Reshaping a Minibinder for a RES Domain-Containing Protein

A tryptophan sits in a loop near the end of our target, a RES domain-containing protein, offering its broad ring beside an accessible strand.

The target: MPEYIRFQSAAPNRRGTFPGVFALTDGLRQSGRLSAEEVAWMDAVNARAIAAYPYPRSVDPDCYDRVRNPGARSWYLASATDLLAFTADYLTLLDRHDVPWHELRTRTPGRIVYADAVQVIATPHTIDDWPFR

The starting binder, 72 residues long: SLEEELERLVELMENAESEEELRRLSAQFERAVERYSRKSGAVNVLFIEIIRPNGKREFIFRFRRRRRRRRR

Here is the predicted structure of the unmutated complex.
């Protein structure tokens, strides 16, 4: 069975959800906390990510639909070493700005509603047992 | 009971003092999950390792029976 990895906020946001690493770094940008150099860096690496990796909603527009797929979230395959290395720079940015995050590892991400070579989108089998929203 | 064995193995994994001990306990846990699933008909629906800021690990697991359900 493959192992899956997700990096997410250590604390819930005001809606009670646990955003992933990219949402957290976007939040830093949106709040004006990044230096001009950090913004330029983020724009460059985001452009490379968009060019290199599929955008799941472009393949399945319903993968994050809250009614059909409650609690859906993305997980990297542990074998996706380039994507994991790419993500490490984002985690470093979070650390510099004191944004707390956790690493989750699982072989049971739930029902997989989208999959490609580097990531899956999965919805928990039992939403009431799921410790995060 | 087998449920108690699973809970004890998780407790031991959370308190493992080396990667070798964790690897050994994880193999034991995986075998116990297989035995429990065969005997009970339940499916392991959740097993997550959480790495906390203090360096401690936490594991969460759950089983659910699926045999009589008529959901998708």
């Amino acid at each position: 069975m493959p192992e899956y990895i997700r990096f997410q906020s250590a604390a819930p946001n005001r809606r009670g959800t646990f955003p992933g690493v990219f949402a957290l770094t976007d939040g830093l940008r949106q709040s004006g906390r990044l230096s001009a150099e950090e913004v330029a860096w983020m724009d460059a690496v985001n452009a490379r990510a968009i060019a290199a990796y599929p955008y799941p909603r472009s393949v399945d527009p319903d993968c994050y639909d809250r009614v059909r797929n409650p609690g859906a979230r993305s997980w990297y395959l542990a074998s996706a070493t380039d994507l994991l290395a790419f993500t490490a720079d984002y985690l470093t940015l979070l650390d510099r700005h004191d944004v707390p995050w956790h690493e989750l590892r699982t072989r049971t991400p739930g029902r997989i509603v989208y999959a490609d070579a580097v990531q899956v989108i999965a919805t928990p089998h039992t939403i009431d047992d799921w410790p995060f929203r | 009971s087998l449920e108690e064995e699973l809970e004890r193995l998780v407790e031991l994994m959370e308190n493992a003092e080396s990667e070798e001990e964790l690897r050994r306990l994880s193999a034991q846990f995986e075998r116990a999950v297989e035995r429990y699933s065969r005997k009970s008909g339940a499916v392991n629906v959740l097993f997550i390792e959480i790495i906390r800021p203090n360096g401690k690990r936490e594991f969460i697991f759950r089983f659910r029976r699926r045999r009589r359900r008529r959901r998708r």

Every structure and outcome here comes from computation, with nothing measured at the bench.

The binder's first strand pairs with target residues E103 to T108, while its second reaches the target loop holding D129, W130 and P131. Each mutant of the binder is built on, and compared with, the best design so far, and its mutations carry forward only if it ranks better.

What does R62K do in the second strand? Result: it is predicted to be harmless. Lysine keeps the positive charge and rests against target D129 as arginine does. The starting design stays.

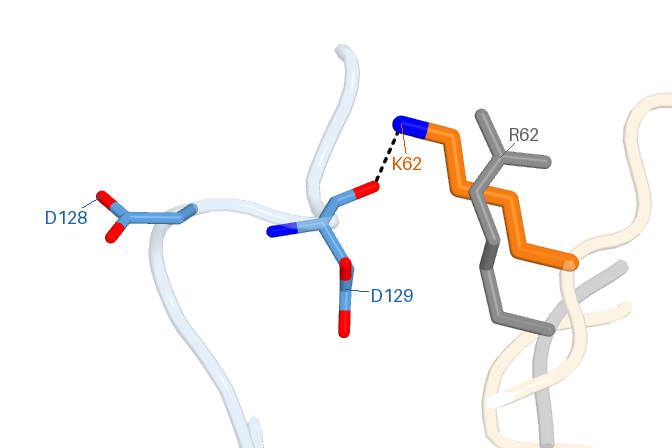
R62K is shown near target D128 and D129, with the old side chain gray, the new one orange and target residues blue. In every panel, a dashed line is a polar contact in that particular model; the text counts only contacts that most of the models share.

How about R52T+I60W+R64T, across both strands? Result: computed binding hardly moves. T52 still meets target H102, and W60 extends isoleucine's contact with target P131 to D129 and W130. T64 loses the salt bridge to target D129 and only grazes T126. Gains and losses may cancel.

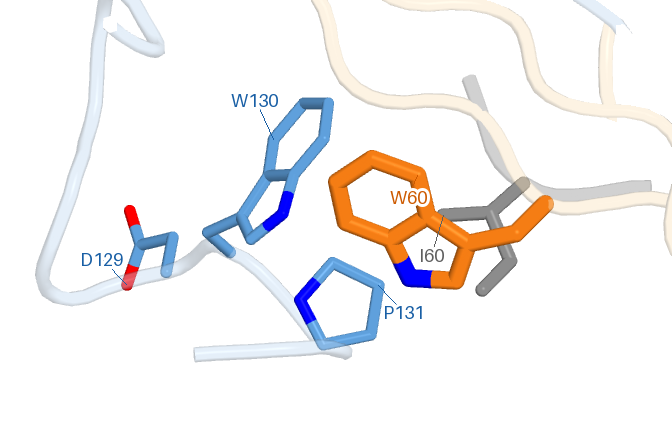
I60W is shown with target D129, W130 and P131.

What happens with E49M+P53K, in the first strand and the following loop? Result: the modelled interaction gets stronger, and we keep both. Like glutamate, M49 lies against target R105 and pairs with its backbone. Where proline only brushes target H102, K53 forms a salt bridge with D95 and leans on W101. Binder E30 also gains a salt bridge to target R107. The added charge pairs may explain the gain, though neither mutation is tested alone.

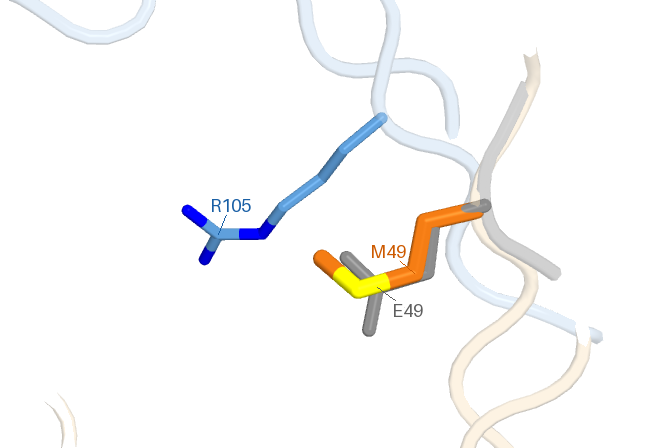
E49M is shown beside target R105.

Where does E30W+I48Y+I60V land? Result: it ranks worse. In the second helix, W30 trades the salt bridge to target R107 for contact with M1, R107 and T108. Y48 keeps target W130 but leaves L104 for W75, T106 and P131, while the shorter V60 loses target P131. Touching more residues need not mean fitting better, but any of the three could be responsible.

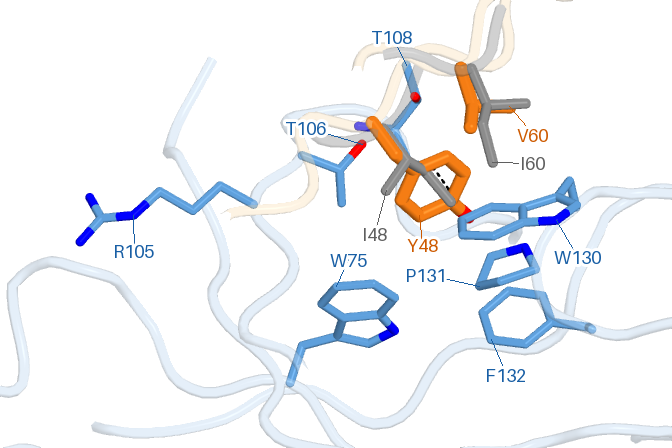
I48Y+I60V is shown with target residues including W75, T106, W130 and P131.

And the charge reversal R65D? Result: the ranking is about the same. Neither side chain at this second-strand position makes lasting contact with the target, which probably explains the indifference.

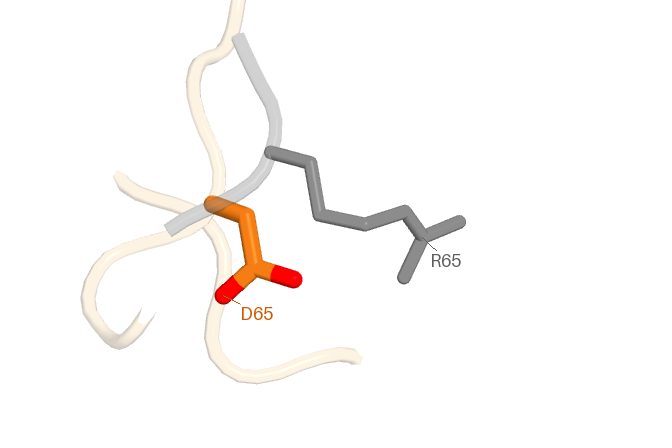
R65D is shown with no target residue close enough to draw.

What would you expect from F47H, in the first strand? Result: computed binding goes down. Both residues hydrogen-bond through the backbone to target T106 and T108, so the contacts offer no explanation. Perhaps the more polar ring suits this spot less well.

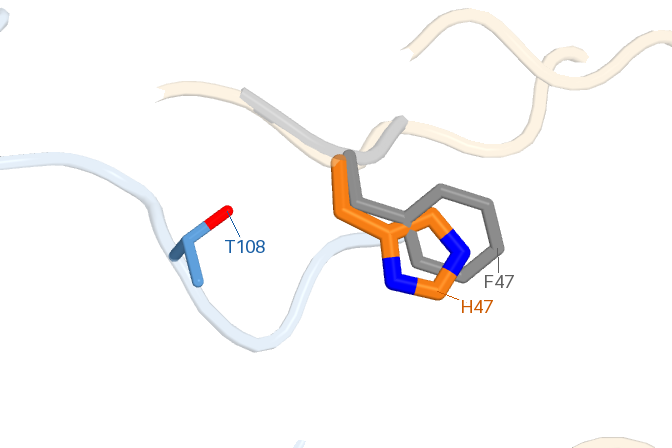
F47H is shown beside target T108.

What would you expect from F47L? Result: computed binding goes up, and leucine stays. The backbone bonds to target T106 and T108 persist, while binder I48 now reaches target P131 and binder I60 reaches target F132. A smaller, still hydrophobic side chain may let the strands settle against the target loop.

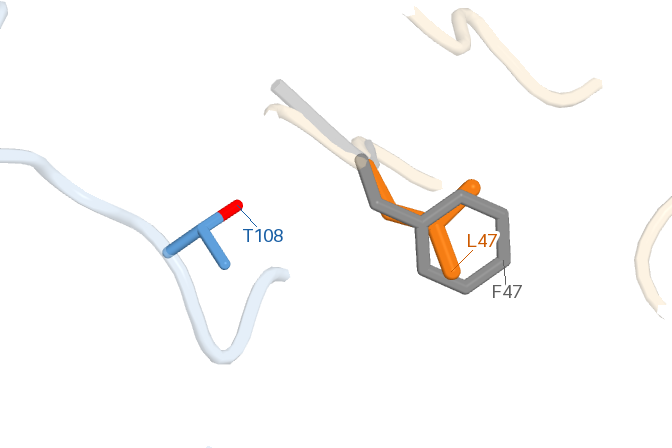
F47L is shown beside target T108.

How does E30D+L46T+R52K fare? Result: it comes out ahead in the prediction, and all three carry forward. D30 keeps the salt bridge to target R107, and T46 stays on target W130. K52 touches target H102, which arginine no longer holds steadily at this stage. Binder R62 gains a hydrogen bond to the backbone of target D129 and binder R64 meets target T126, although binder I48 loses target P131. We cannot divide the credit.

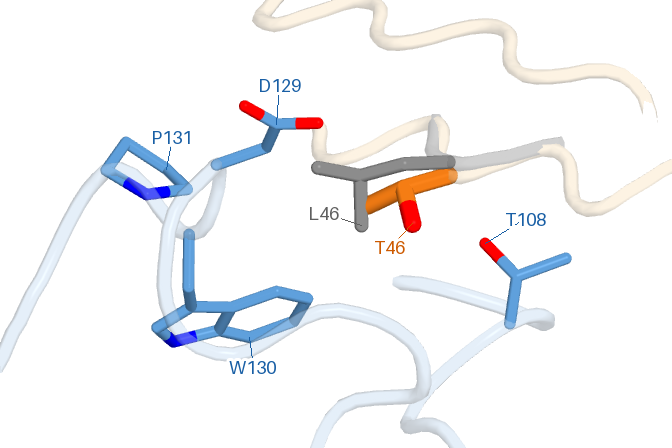
L46T is shown with target T108, D129, W130 and P131.

What about S26R, in the second helix? Result: the prediction stays about level. Serine only skims target R107. Arginine forms a salt bridge with target E3 but also brings its positive charge near R107, so attraction and repulsion may offset each other.

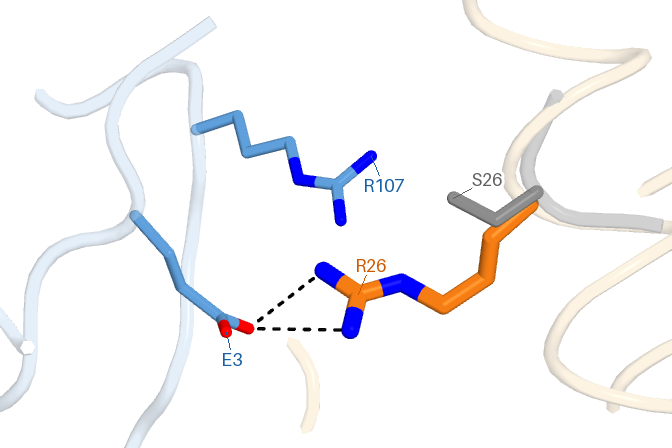
S26R is shown with target E3 and R107.

What follows from A32V+N44H? Result: the pair is predicted to be harmless. Position 32, in the second helix, has no stable target contact either way. In the first strand, H44 rests on target H125 just as asparagine does. Binder R62 picks up target T126, to no evident benefit.

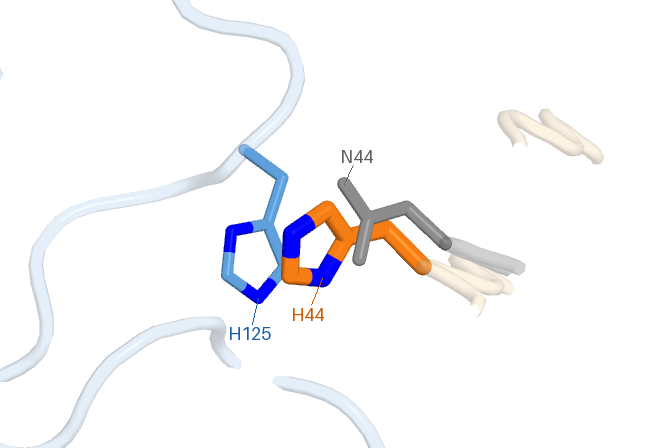
N44H is shown beside target H125.

What does L47F do in this setting? Result: the modelled interaction gets weaker. The backbone bonds to target T106 and T108 again survive and cannot explain the difference. Still, leucine has now outranked phenylalanine in two backgrounds, suggesting a preference for its size or shape.

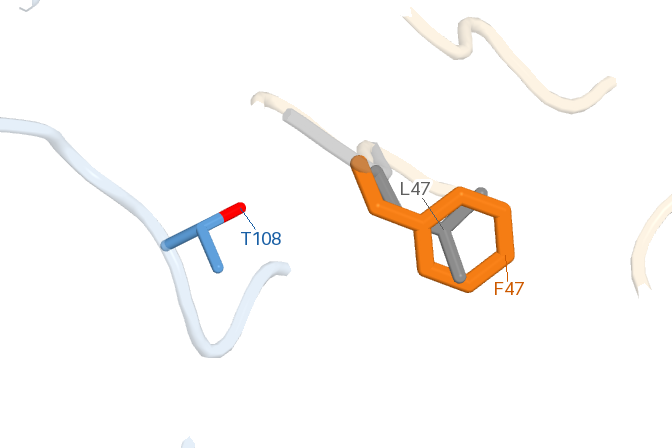
L47F is shown beside target T108.

Where would you place D30E+M49G+I50L? Result: it ranks far worse. Beforehand, D30 pairs with target R107, M49 with the backbone of target R105, and I50 sits on target H102 and L104. The mutant cannot be placed reliably, so its contacts are unknown. Glycine is flexible and leucine favors strands less than isoleucine, so the pairing strand may be destabilized, but no mutation is isolated.

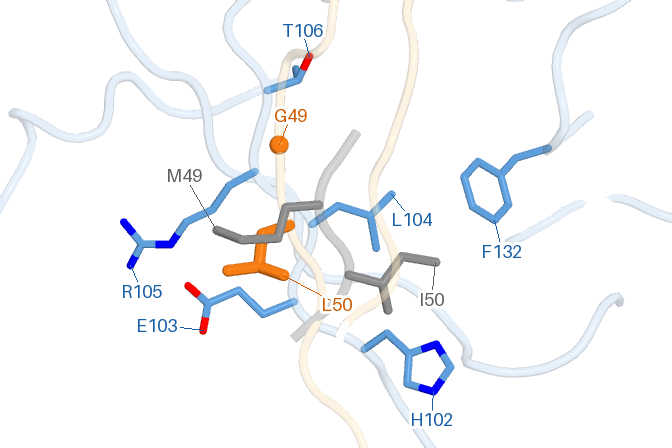
M49G+I50L is overlaid on the earlier design's pose, with target H102 to T106 and F132.

How about L47H+R64Y? Result: the pair is predicted to be harmful. H47 keeps the backbone bonds and adds contact with target R107 and T108. Y64 moves to target H125, giving up T126 and the salt bridge to D129. Histidine has already fared poorly at position 47, though the lost charge pair may contribute too.

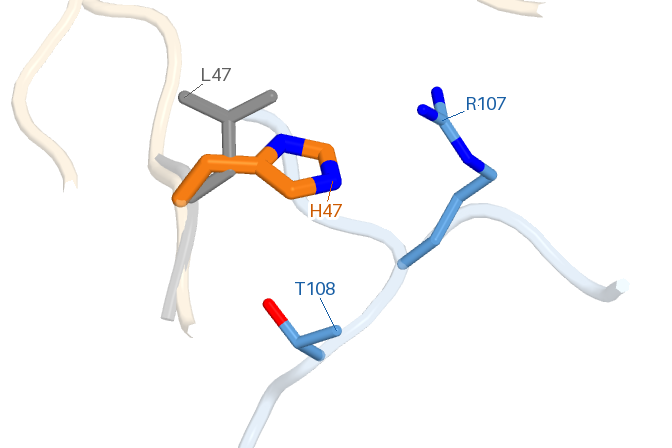
L47H is shown with target R107 and T108.

What happens with D30I+T46K? Result: computed binding goes down sharply. I30 still touches target R107 but cannot form a salt bridge. K46 leaves target W130 and merely brushes T108, G110 and D129. Binder K53, R62 and R64 also lose contacts, which suggests that the pair disturbs much of the interface.

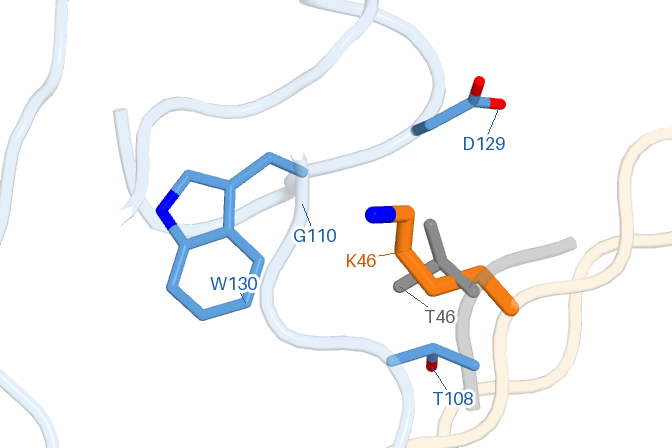
T46K is shown with target T108, G110, D129 and W130.

How does V45L+R62L fare, with one mutation in each strand? Result: it comes out behind in the prediction. Position 45 scarcely reaches target T108 either way. L62 lies against target T126, D129 and F132 but cannot supply arginine's hydrogen bond to the D129 backbone, and binder T46 loses target W130. Hydrophobic contact may be a poor substitute here, although V45L could share the blame.

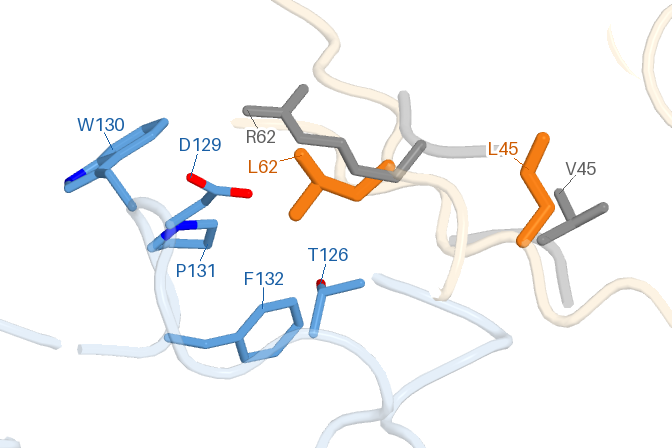
V45L+R62L is shown with target T126 and D129 to F132.

What does I51L do in the first strand? Result: the modelled interaction is essentially unchanged. Leucine keeps the backbone pairing and contact with target E103, while losing touch with R105. The salt bridge to target D129 passes from binder R64 to R62. The preserved pairing may be what matters, and I51 stays.

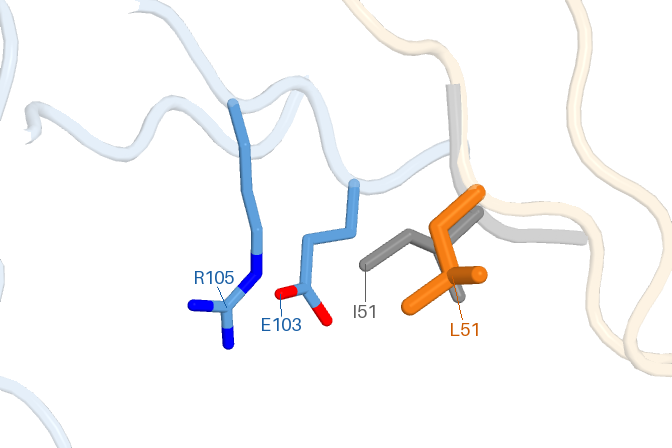
I51L is shown with target E103 and R105.

The best design overall carries E30D+L46T+F47L+E49M+R52K+P53K. It ranks far better than the start, and its interface is predicted with confidence.

Its sequence: SLEEELERLVELMENAESEEELRRLSAQFDRAVERYSRKSGAVNVTLIMIIKKNGKREFIFRFRRRRRRRRR

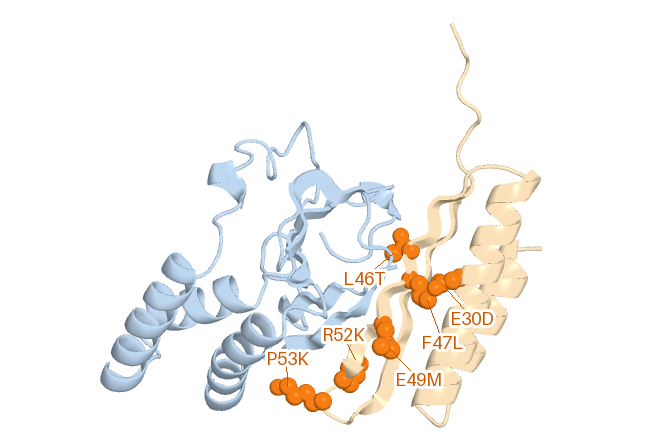
The final complex is shown with the target pale blue, the binder pale orange and side chains that differ from the start as orange spheres.

So what does this target want? The predictions favor a binder strand whose backbone at positions 47, 49 and 51 bonds along target E103 to T108. Leucine is preferred at 47, methionine fits at 49, and isoleucine or leucine serves at 51. Hydrophobic binder residues I48, I50 and I60 cover target H102, L104 and W130 to F132, with an uncharged residue at binder position 46 against target W130.

Around that core, the predictions favor complementary charges: an acid at binder position 30 for target R107, lysine at 53 for target D95, and basic residues at 62 and 64 near target D129, though one mutant loses R64 without a net cost. They disfavor phenylalanine and histidine at 47. On the less certain evidence of combined mutations, they also argue against glycine in the pairing strand, lysine at 46, tyrosine at 48, and hydrophobic replacements at 30 or 62.